The starting design was a helical minibinder of 77 residues, modelled against an anti-sigma factor antagonist from Selenomonadaceae. Every structure and binding effect described here was computed, not measured.

Target sequence: MEKLQISTNEMNGWHILSLSGSLDRMTSEETGKRGEELQQDIEKIAMDLSGLEYISSAGIRVLLKLAKKAKADGKKYAICGATGFVKEVLEDANMDVLVDMFDSTDQLS

Starting binder: SRQARYEREYAEELRGATAAEVAVYIERLRRTDDQAEASALFAVLQKAVLELDDEEFDEASGRAMAIRRAYRRRARQ

Predicted structure:
């Protein structure tokens, strides 16, 4: 059974949703709901992908959907921490030019 | 402003855009050194990409890569 663990943290005014495991068609709906809930009443949101081992097209679209909602609400949004295969997949899907991406949450300001 | 004009023009051009059209503008965003154009494309393309279904999204990504590879081949010649 594939699993995704989702946790939250705050740093420098950013509210961070950290994902560990697999972001795919099976886990995308929960991730989207948690992301939308996190965005309420906050102005700066980051998705920390440092624990992510796998991402599918469905997962990428959830990340982009959250980015679009944040922008529509006048909020800041970033993706952080992607490495290895996950980073390659995101870049192949052009997420590097469609969303603000940083190597780690330490670059959030 | 110049960015607002770009946004209006690109929103019209990308209304109902196909995967092929989205890919062209993704590659224009990647190449432009005009900050007003880049900011406009960034905003408009997020919307246009999300209007594609999963198959169209994958197609747009593949087409953008093909454009990128063709450009790199010409630059070497």
């Amino acid at each position: 059974m594939e699993k995704l663990q989702i946790s939250t943290n705050e740093m420098n005014g950013w509210h961070i949703l950290s994902l560990s495991g697999s972001l795919d068609r099976m886990t995308s709906e929960e991730t989207g709901k948690r992301g939308e809930e996190l965005q309420q009443d906050i102005e700066k949101i980051a998705m920390d992908l440092s624990g992510l081992e796998y991402i599918s097209s469905a997962g990428i679209r959830v990340l982009l959907k959250l980015a679009k909602k944040a922008k529509a609400d006048g909020k800041k949004y970033a993706i952080c921490g992607a490495t290895g295969f996950v980073k390659e997949v995101l870049e192949d899907a052009n997420m590097d030019v469609l969303v603000d991406m940083f190597d780690s949450t330490d670059q959030l300001s | 402003s110049r960015q607002a004009r770009y946004e209006r023009e690109y929103a019209e051009e990308l209304r109902g855009a196909t995967a092929a059209e989205v890919a062209v503008y993704i590659e224009r965003l990647r190449r432009t050194d005009d900050q007003a154009e880049a900011s406009a494309l960034f905003a408009v393309l997020q919307k246009a990409v999300l209007e594609l279904d999963d198959e169209e999204f994958d197609e747009a990504s593949g087409r953008a890569m093909a454009i990128r590879r063709a450009y790199r081949r010409r630059a070497r010649q």

The binder's helix 2 lay against the target's Asn94, Asp96 and Val97. Helix 3 covered a hydrophobic patch formed by target Leu64, Val97 and Leu98 and reached Lys68, while helix 4 ran past target Ser57, Ile60 and Asn94. Where helix 3 turned into helix 4, the binder held target Arg61 with backbone hydrogen bonds and a salt bridge. All changes below were made to the binder.

## Step 1: Leu52Arg

Leu52Arg sharply reduced predicted binding relative to the starting design. Leu52 sat in the loop after helix 3, its backbone hydrogen-bonded to target Arg61, and the variant could not be placed reliably. A positive charge near Arg61 may have been unwelcome, or the loop may have needed leucine to hold its shape.

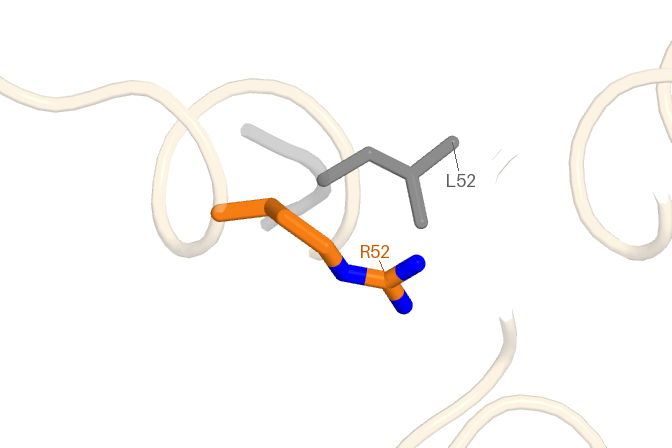
Leu52Arg, with the old side chain in gray and the new in orange; target residues, blue in close-ups, are too distant to appear here. Throughout, dashed lines are the polar contacts of just the one model drawn; the text follows the consensus of the predictions, so the two can differ.

## Step 2: Asp58Asn

The predicted effect of Asp58Asn was an increase in binding, making it the running best. On helix 4, Asp58 had hydrogen-bonded to target Ser57, which the neutral asparagine only grazed, and binder Phe57 lost its contact with target Arg61. These contacts do not explain the gain.

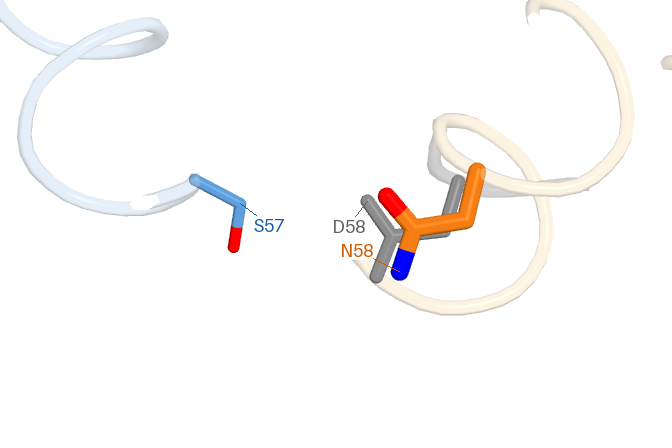
Asp58Asn beside target Ser57.

## Step 3: Ala43Ile

Following Ala43Ile, the complex showed about the same predicted binding, and the change was set aside. On helix 3, alanine had touched target Lys71, whereas isoleucine met Val97 as the binder shifted. Binder Glu51 gained a salt bridge to target Lys68 while helix 2 lost contacts, perhaps an even trade.

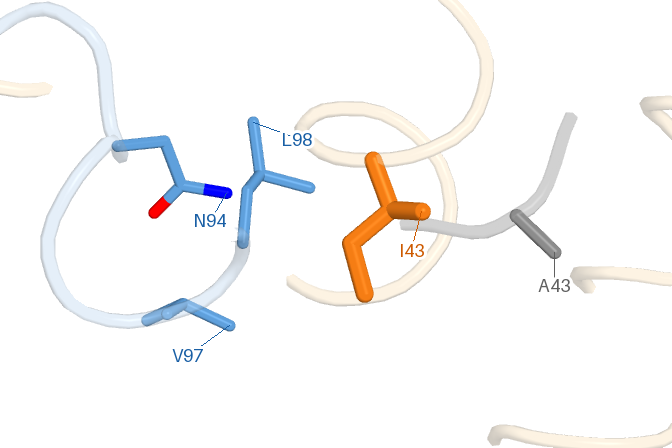
Ala43Ile near target Asn94, Val97 and Leu98, with the old binder laid onto the new pose.

## Step 4: Arg68Phe

Arg68Phe greatly weakened modelled binding compared with the running best. Arg68, on helix 4, had donated a hydrogen bond to target Asn94, which a phenyl ring cannot do. The variant had no convincing position on the target and was dropped.

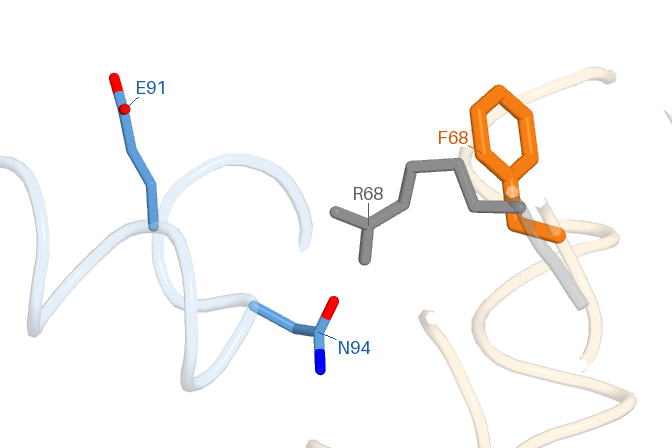
Arg68Phe laid onto the earlier pose, near target Glu91 and Asn94.

## Step 5: Ser61Leu

For Ser61Leu, the prediction was a large decrease in binding. The small serine on helix 4 had brushed target Asp92, Ala93 and Asn94, and with leucine the binder's placement became uncertain. There was probably too little room for a bulky side chain.

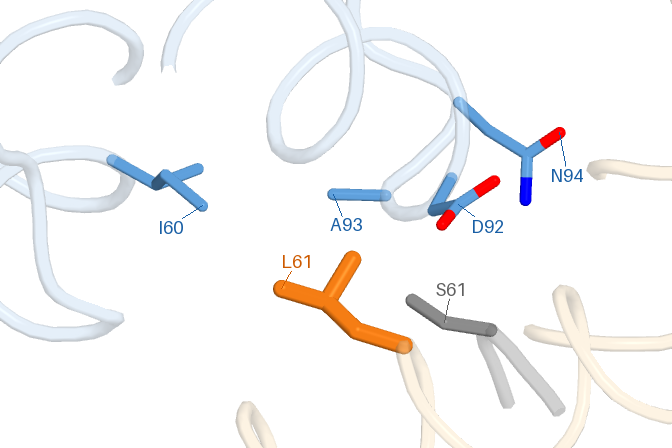
Ser61Leu among target Ile60, Asp92, Ala93 and Asn94.

## Step 6: Leu29Met/Arg30Leu/Lys47Asp

After Leu29Met/Arg30Leu/Lys47Asp, computed binding was severely impaired, and no dependable arrangement emerged. Binder Leu29 and Arg30 had rested on target Val97, and binder Lys47 on target Lys68. Leucine could not replace Arg30's polar bonds to target Asn94 and Asp96, a plausible cost, though this step alone could not separate the three changes.

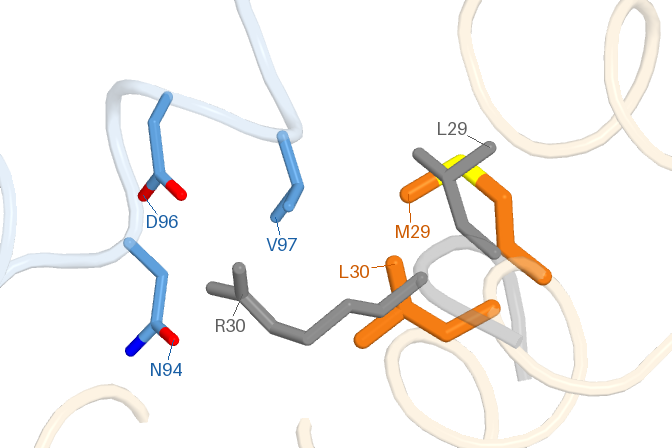
Arg30Leu and Leu29Met near target Asn94, Asp96 and Val97.

## Step 7: Lys47Asp

Lys47Asp on its own improved predicted binding and was carried forward. The helix 3 lysine had lain against target Lys68, positive beside positive. Aspartate kept the contact and added a salt bridge, the likely source of the gain. This also pointed to the helix 2 changes as the trouble in step 6.

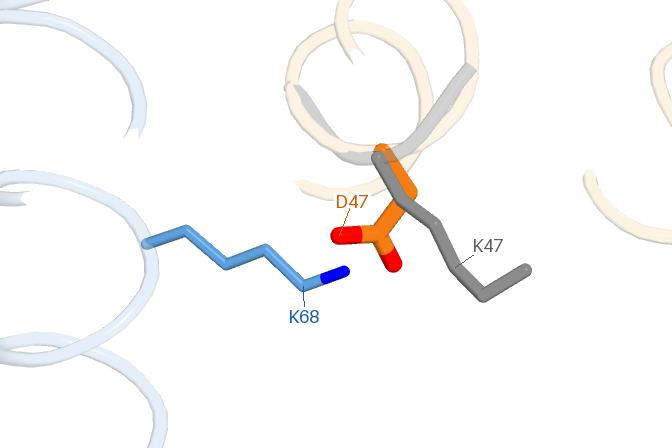
Lys47Asp beside target Lys68.

## Step 8: Arg30Tyr

The computed result of Arg30Tyr was a steep drop in binding. Tyrosine still touched target Val97 but gave up the hydrogen bond to Asn94 and the salt bridge to Asp96. Binder Arg68 picked up a bridge to Asp96, apparently without making up the loss.

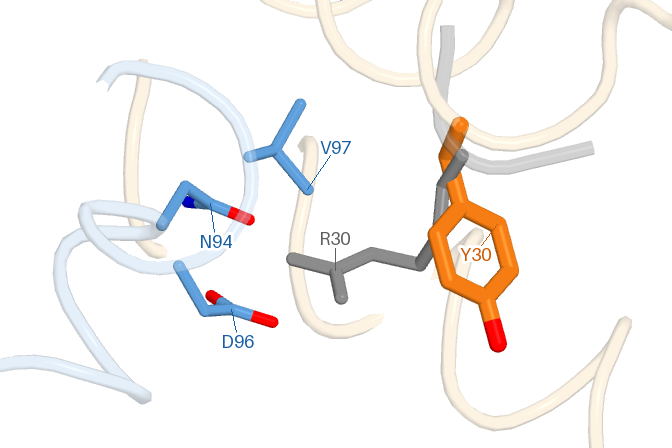
Arg30Tyr facing target Asn94, Asp96 and Val97.

## Step 9: Ala20Glu/Ala43Ile/Arg68Phe

Following Ala20Glu/Ala43Ile/Arg68Phe, the complex showed much stronger predicted binding, and all three changes joined the running best. The binder shifted, loosening helix 2's hold. Position 43 left target Lys71 for Val97 and Leu98, and Phe68 lay against target Asn94 and Val97 in place of arginine's hydrogen bond. Position 20, on helix 2, made no lasting contact before or after.

Neither Ile43 nor Phe68 had helped alone, so they may have cooperated in burying target Val97. A contribution from Glu20 could not be excluded.

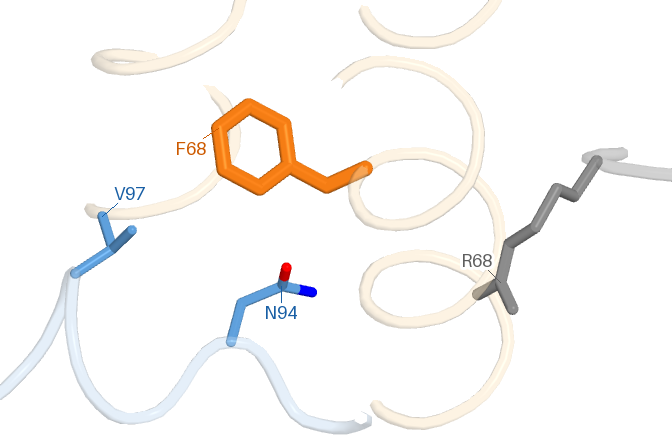
Arg68Phe near target Asn94 and Val97, with the old binder laid onto the new pose.

## Step 10: Phe42Leu/Gln46Met/Leu52Asn

Phe42Leu/Gln46Met/Leu52Asn cut predicted binding heavily. All three positions kept their target partners: Asn94, Val97 and Leu98 for position 42, Leu98 for 46, and Arg61 for 52. However, binder Asp47 lost its salt bridge and Ile43 slipped off target Leu98, suggesting a poorer fit along helix 3 that could not be pinned on one change.

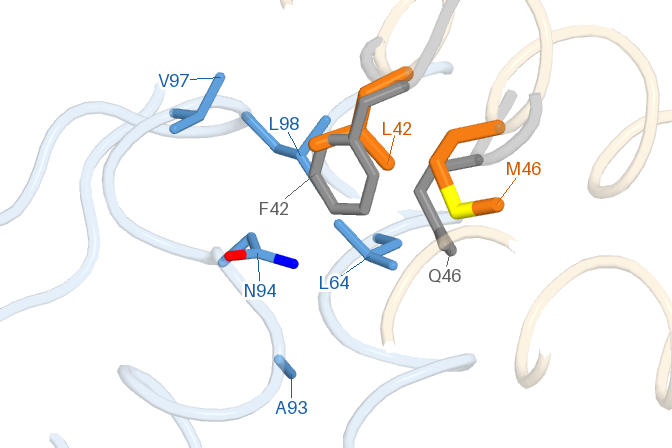
Phe42Leu and Gln46Met with target Leu64, Ala93, Asn94, Val97 and Leu98.

## Step 11: Ala66Arg

For Ala66Arg, the predicted difference in binding was negligible, and the running best stood. Neither side chain at this helix 4 position made a consistent contact with the target.

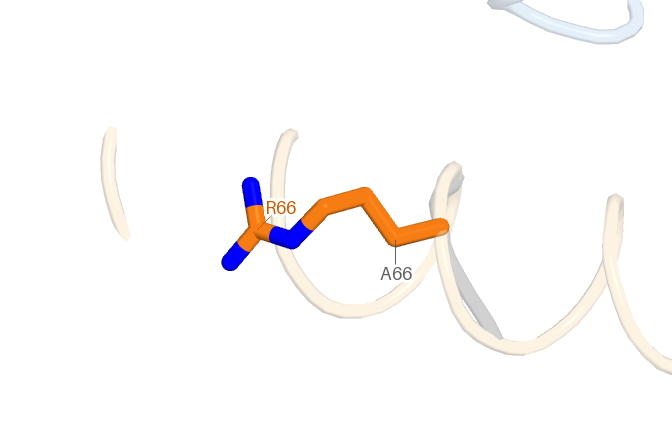
Ala66Arg, with no target residue near enough to be drawn.

## Step 12: Phe57Met

With Phe57Met, the complex showed far weaker modelled binding. The helix 4 phenylalanine had leaned on target Arg61, and the variant could not be positioned with confidence. A flat aromatic ring suits arginine well, and flexible methionine was probably a poor substitute.

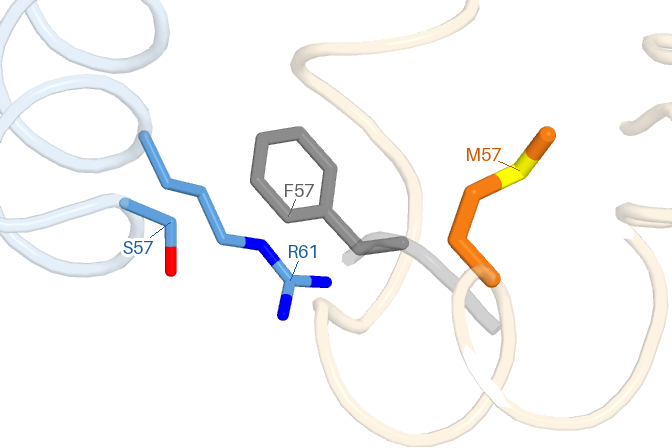
Phe57Met laid onto the earlier pose, near target Ser57 and Arg61.

## Step 13: Asn58Asp

Asn58Asp did essentially nothing to predicted binding, so asparagine stayed. By now Asn58 was hydrogen-bonded to target Ser57. Aspartate kept that bond and added a salt bridge to target Arg25 without evident benefit. The preference in step 2 apparently depended on the surrounding design.

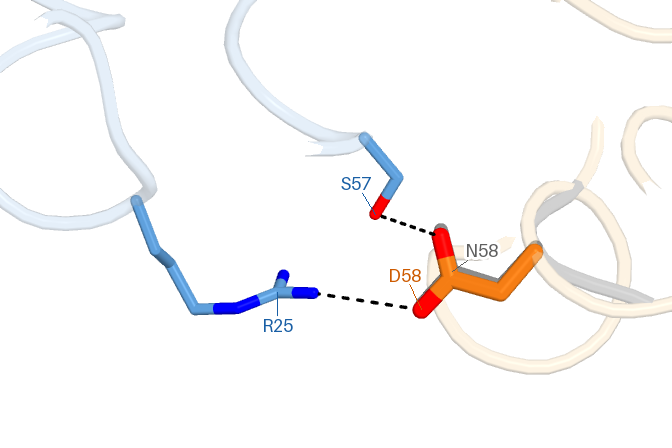
Asn58Asp with target Arg25 and Ser57.

## Step 14: Asp53Tyr

The prediction for Asp53Tyr was a large loss of binding. Asp53, in the loop, had only skimmed target Arg61, yet the variant had no trustworthy placement. So slight a contact explains little, though aspartate often stabilizes the start of a helix and may have done so for helix 4.

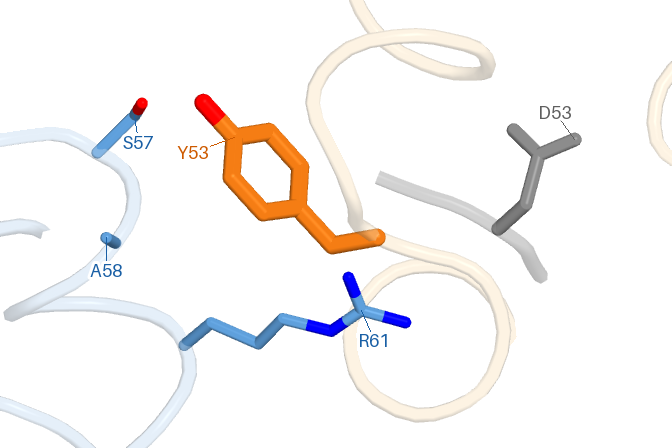
Asp53Tyr laid onto the earlier pose, near target Ser57, Ala58 and Arg61.

## Step 15: Asp54Glu

After Asp54Glu, computed binding was about the same, and the change was not kept. The longer acid on helix 4 exchanged a salt bridge with target Arg61 for one with Arg25, seemingly of similar worth.

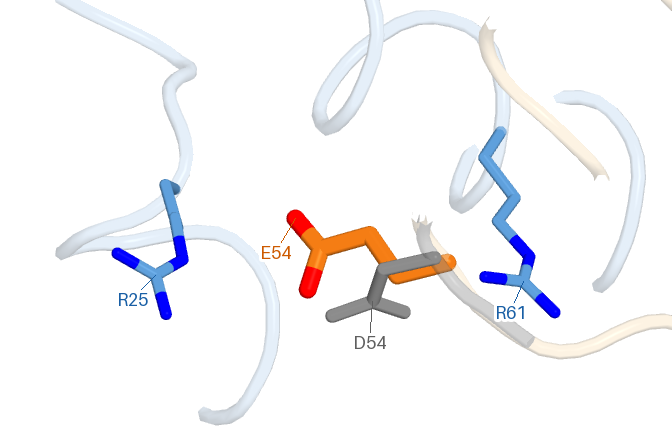
Asp54Glu with target Arg25 and Arg61.

## Step 16: Phe57Gln

Phe57Gln lowered predicted binding drastically. Like methionine, polar glutamine removed the ring beside target Arg61 and left the binder's position unresolved, strengthening the case for an aromatic residue here.

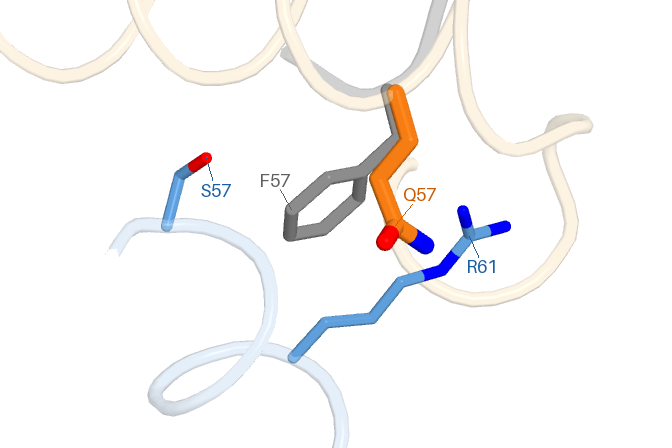
Phe57Gln laid onto the earlier pose, near target Ser57 and Arg61.

## Step 17: Ile43Val/Leu52Pro/Phe68Tyr

The modelled effect of Ile43Val/Leu52Pro/Phe68Tyr was a large decrease in binding. The shorter Val43 kept target Leu98 but lost Val97, Pro52 lost the backbone hydrogen bond to target Arg61, and Tyr68 retained phenylalanine's contacts. Binder Asp54, Phe57 and Asn58 also let go of their partners. Proline may have distorted the loop, but it was not tested alone.

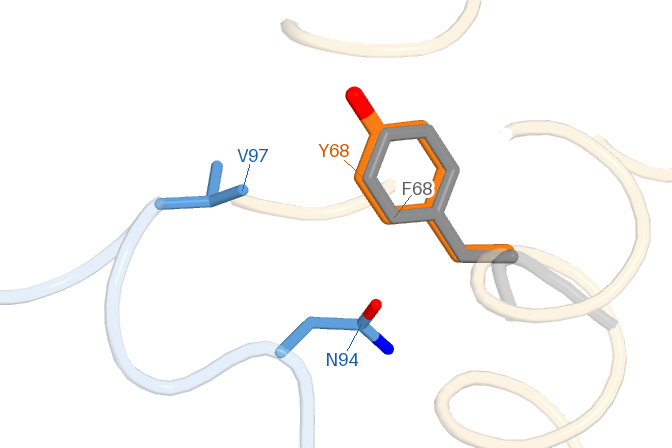
Phe68Tyr against target Asn94 and Val97.

## Step 18: Glu51Lys

Following Glu51Lys, the complex showed greatly impaired predicted binding. Glu51, at the end of helix 3, had formed a salt bridge with target Lys68. Lysine made only glancing contact with that residue and Arg61, and probably turned attraction into repulsion.

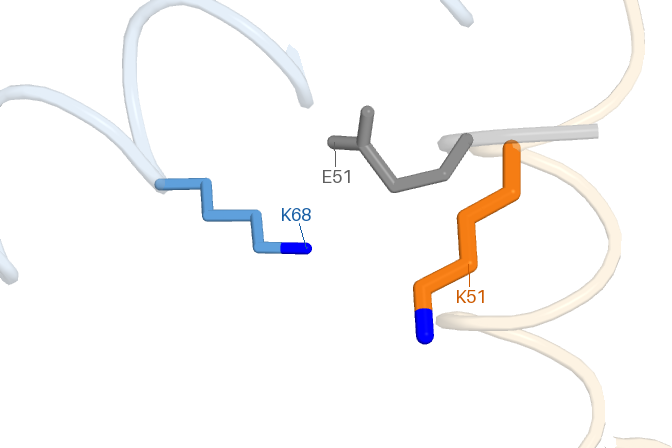
Glu51Lys beside target Lys68.

## Step 19: Gln46Met

Gln46Met improved predicted binding and was kept. Both side chains reached from helix 3 to target Leu98, but nonpolar methionine plausibly suited that greasy surface better. Elsewhere, binder Phe57 gained contact with target Ser57 and binder Met65 with target Ile60, while binder Arg69 traded a hydrogen bond to target Asp92's backbone for a salt bridge. The loss in step 10 therefore probably involved Phe42Leu or Leu52Asn.

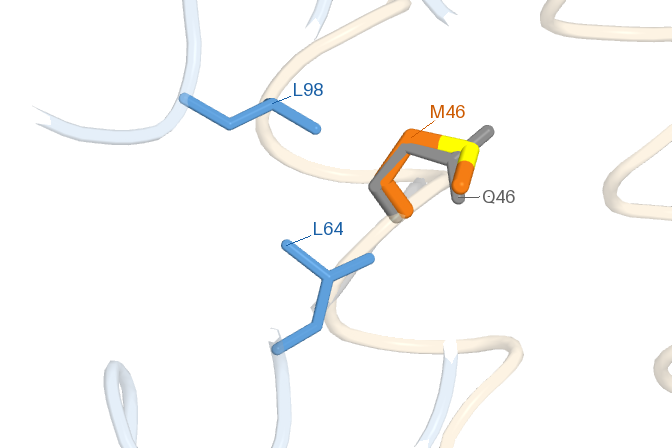
Gln46Met near target Leu64 and Leu98.

## What the predictions favor

The best design overall came from step 19. It carried Ala20Glu/Ala43Ile/Gln46Met/Lys47Asp/Asp58Asn/Arg68Phe and was predicted to bind far better than the start, with a confidently modelled interface.

Final binder: SRQARYEREYAEELRGATAEEVAVYIERLRRTDDQAEASALFIVLMDAVLELDDEEFNEASGRAMAIFRAYRRRARQ

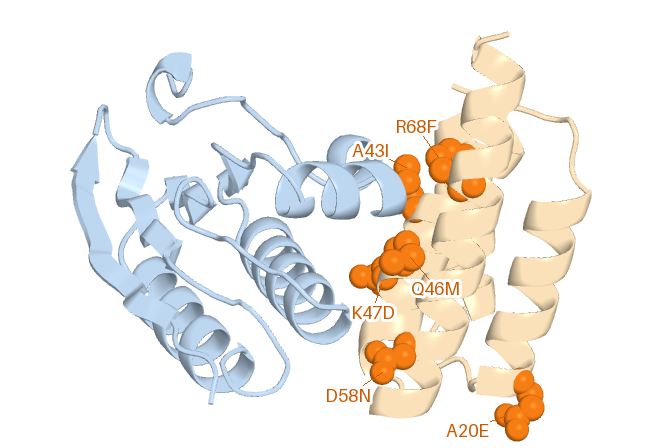
The final complex, with the target in pale blue, the binder in pale orange and side chains that differ from the start as orange spheres.

The predictions favor a hydrophobic cover for target Val97 and Leu98, supplied by binder Phe42, Ile43, Met46 and Phe68. Ile43 and Phe68 paid off only when introduced together, alongside Glu20. Next to that patch, binder Leu50 lay across target Leu64, and target Lys68 was best served by acids at binder positions 47 and 51.

Around target Arg61, they favor an aromatic ring at binder position 57 and a loop that keeps Leu52 and Asp53. There was more freedom nearby, with either acid at position 54 and, in the later design, either asparagine or aspartate at 58. Farther along helix 4, Arg69 and Arg72 paired with the target's Asp92 and Asp96.

The predictions argue against lysines facing target Lys68, bulk at binder position 61, removing the ring at 57 and disturbing the loop. They also favor keeping binder Arg30, at least where it bonds to target Asn94 and Asp96.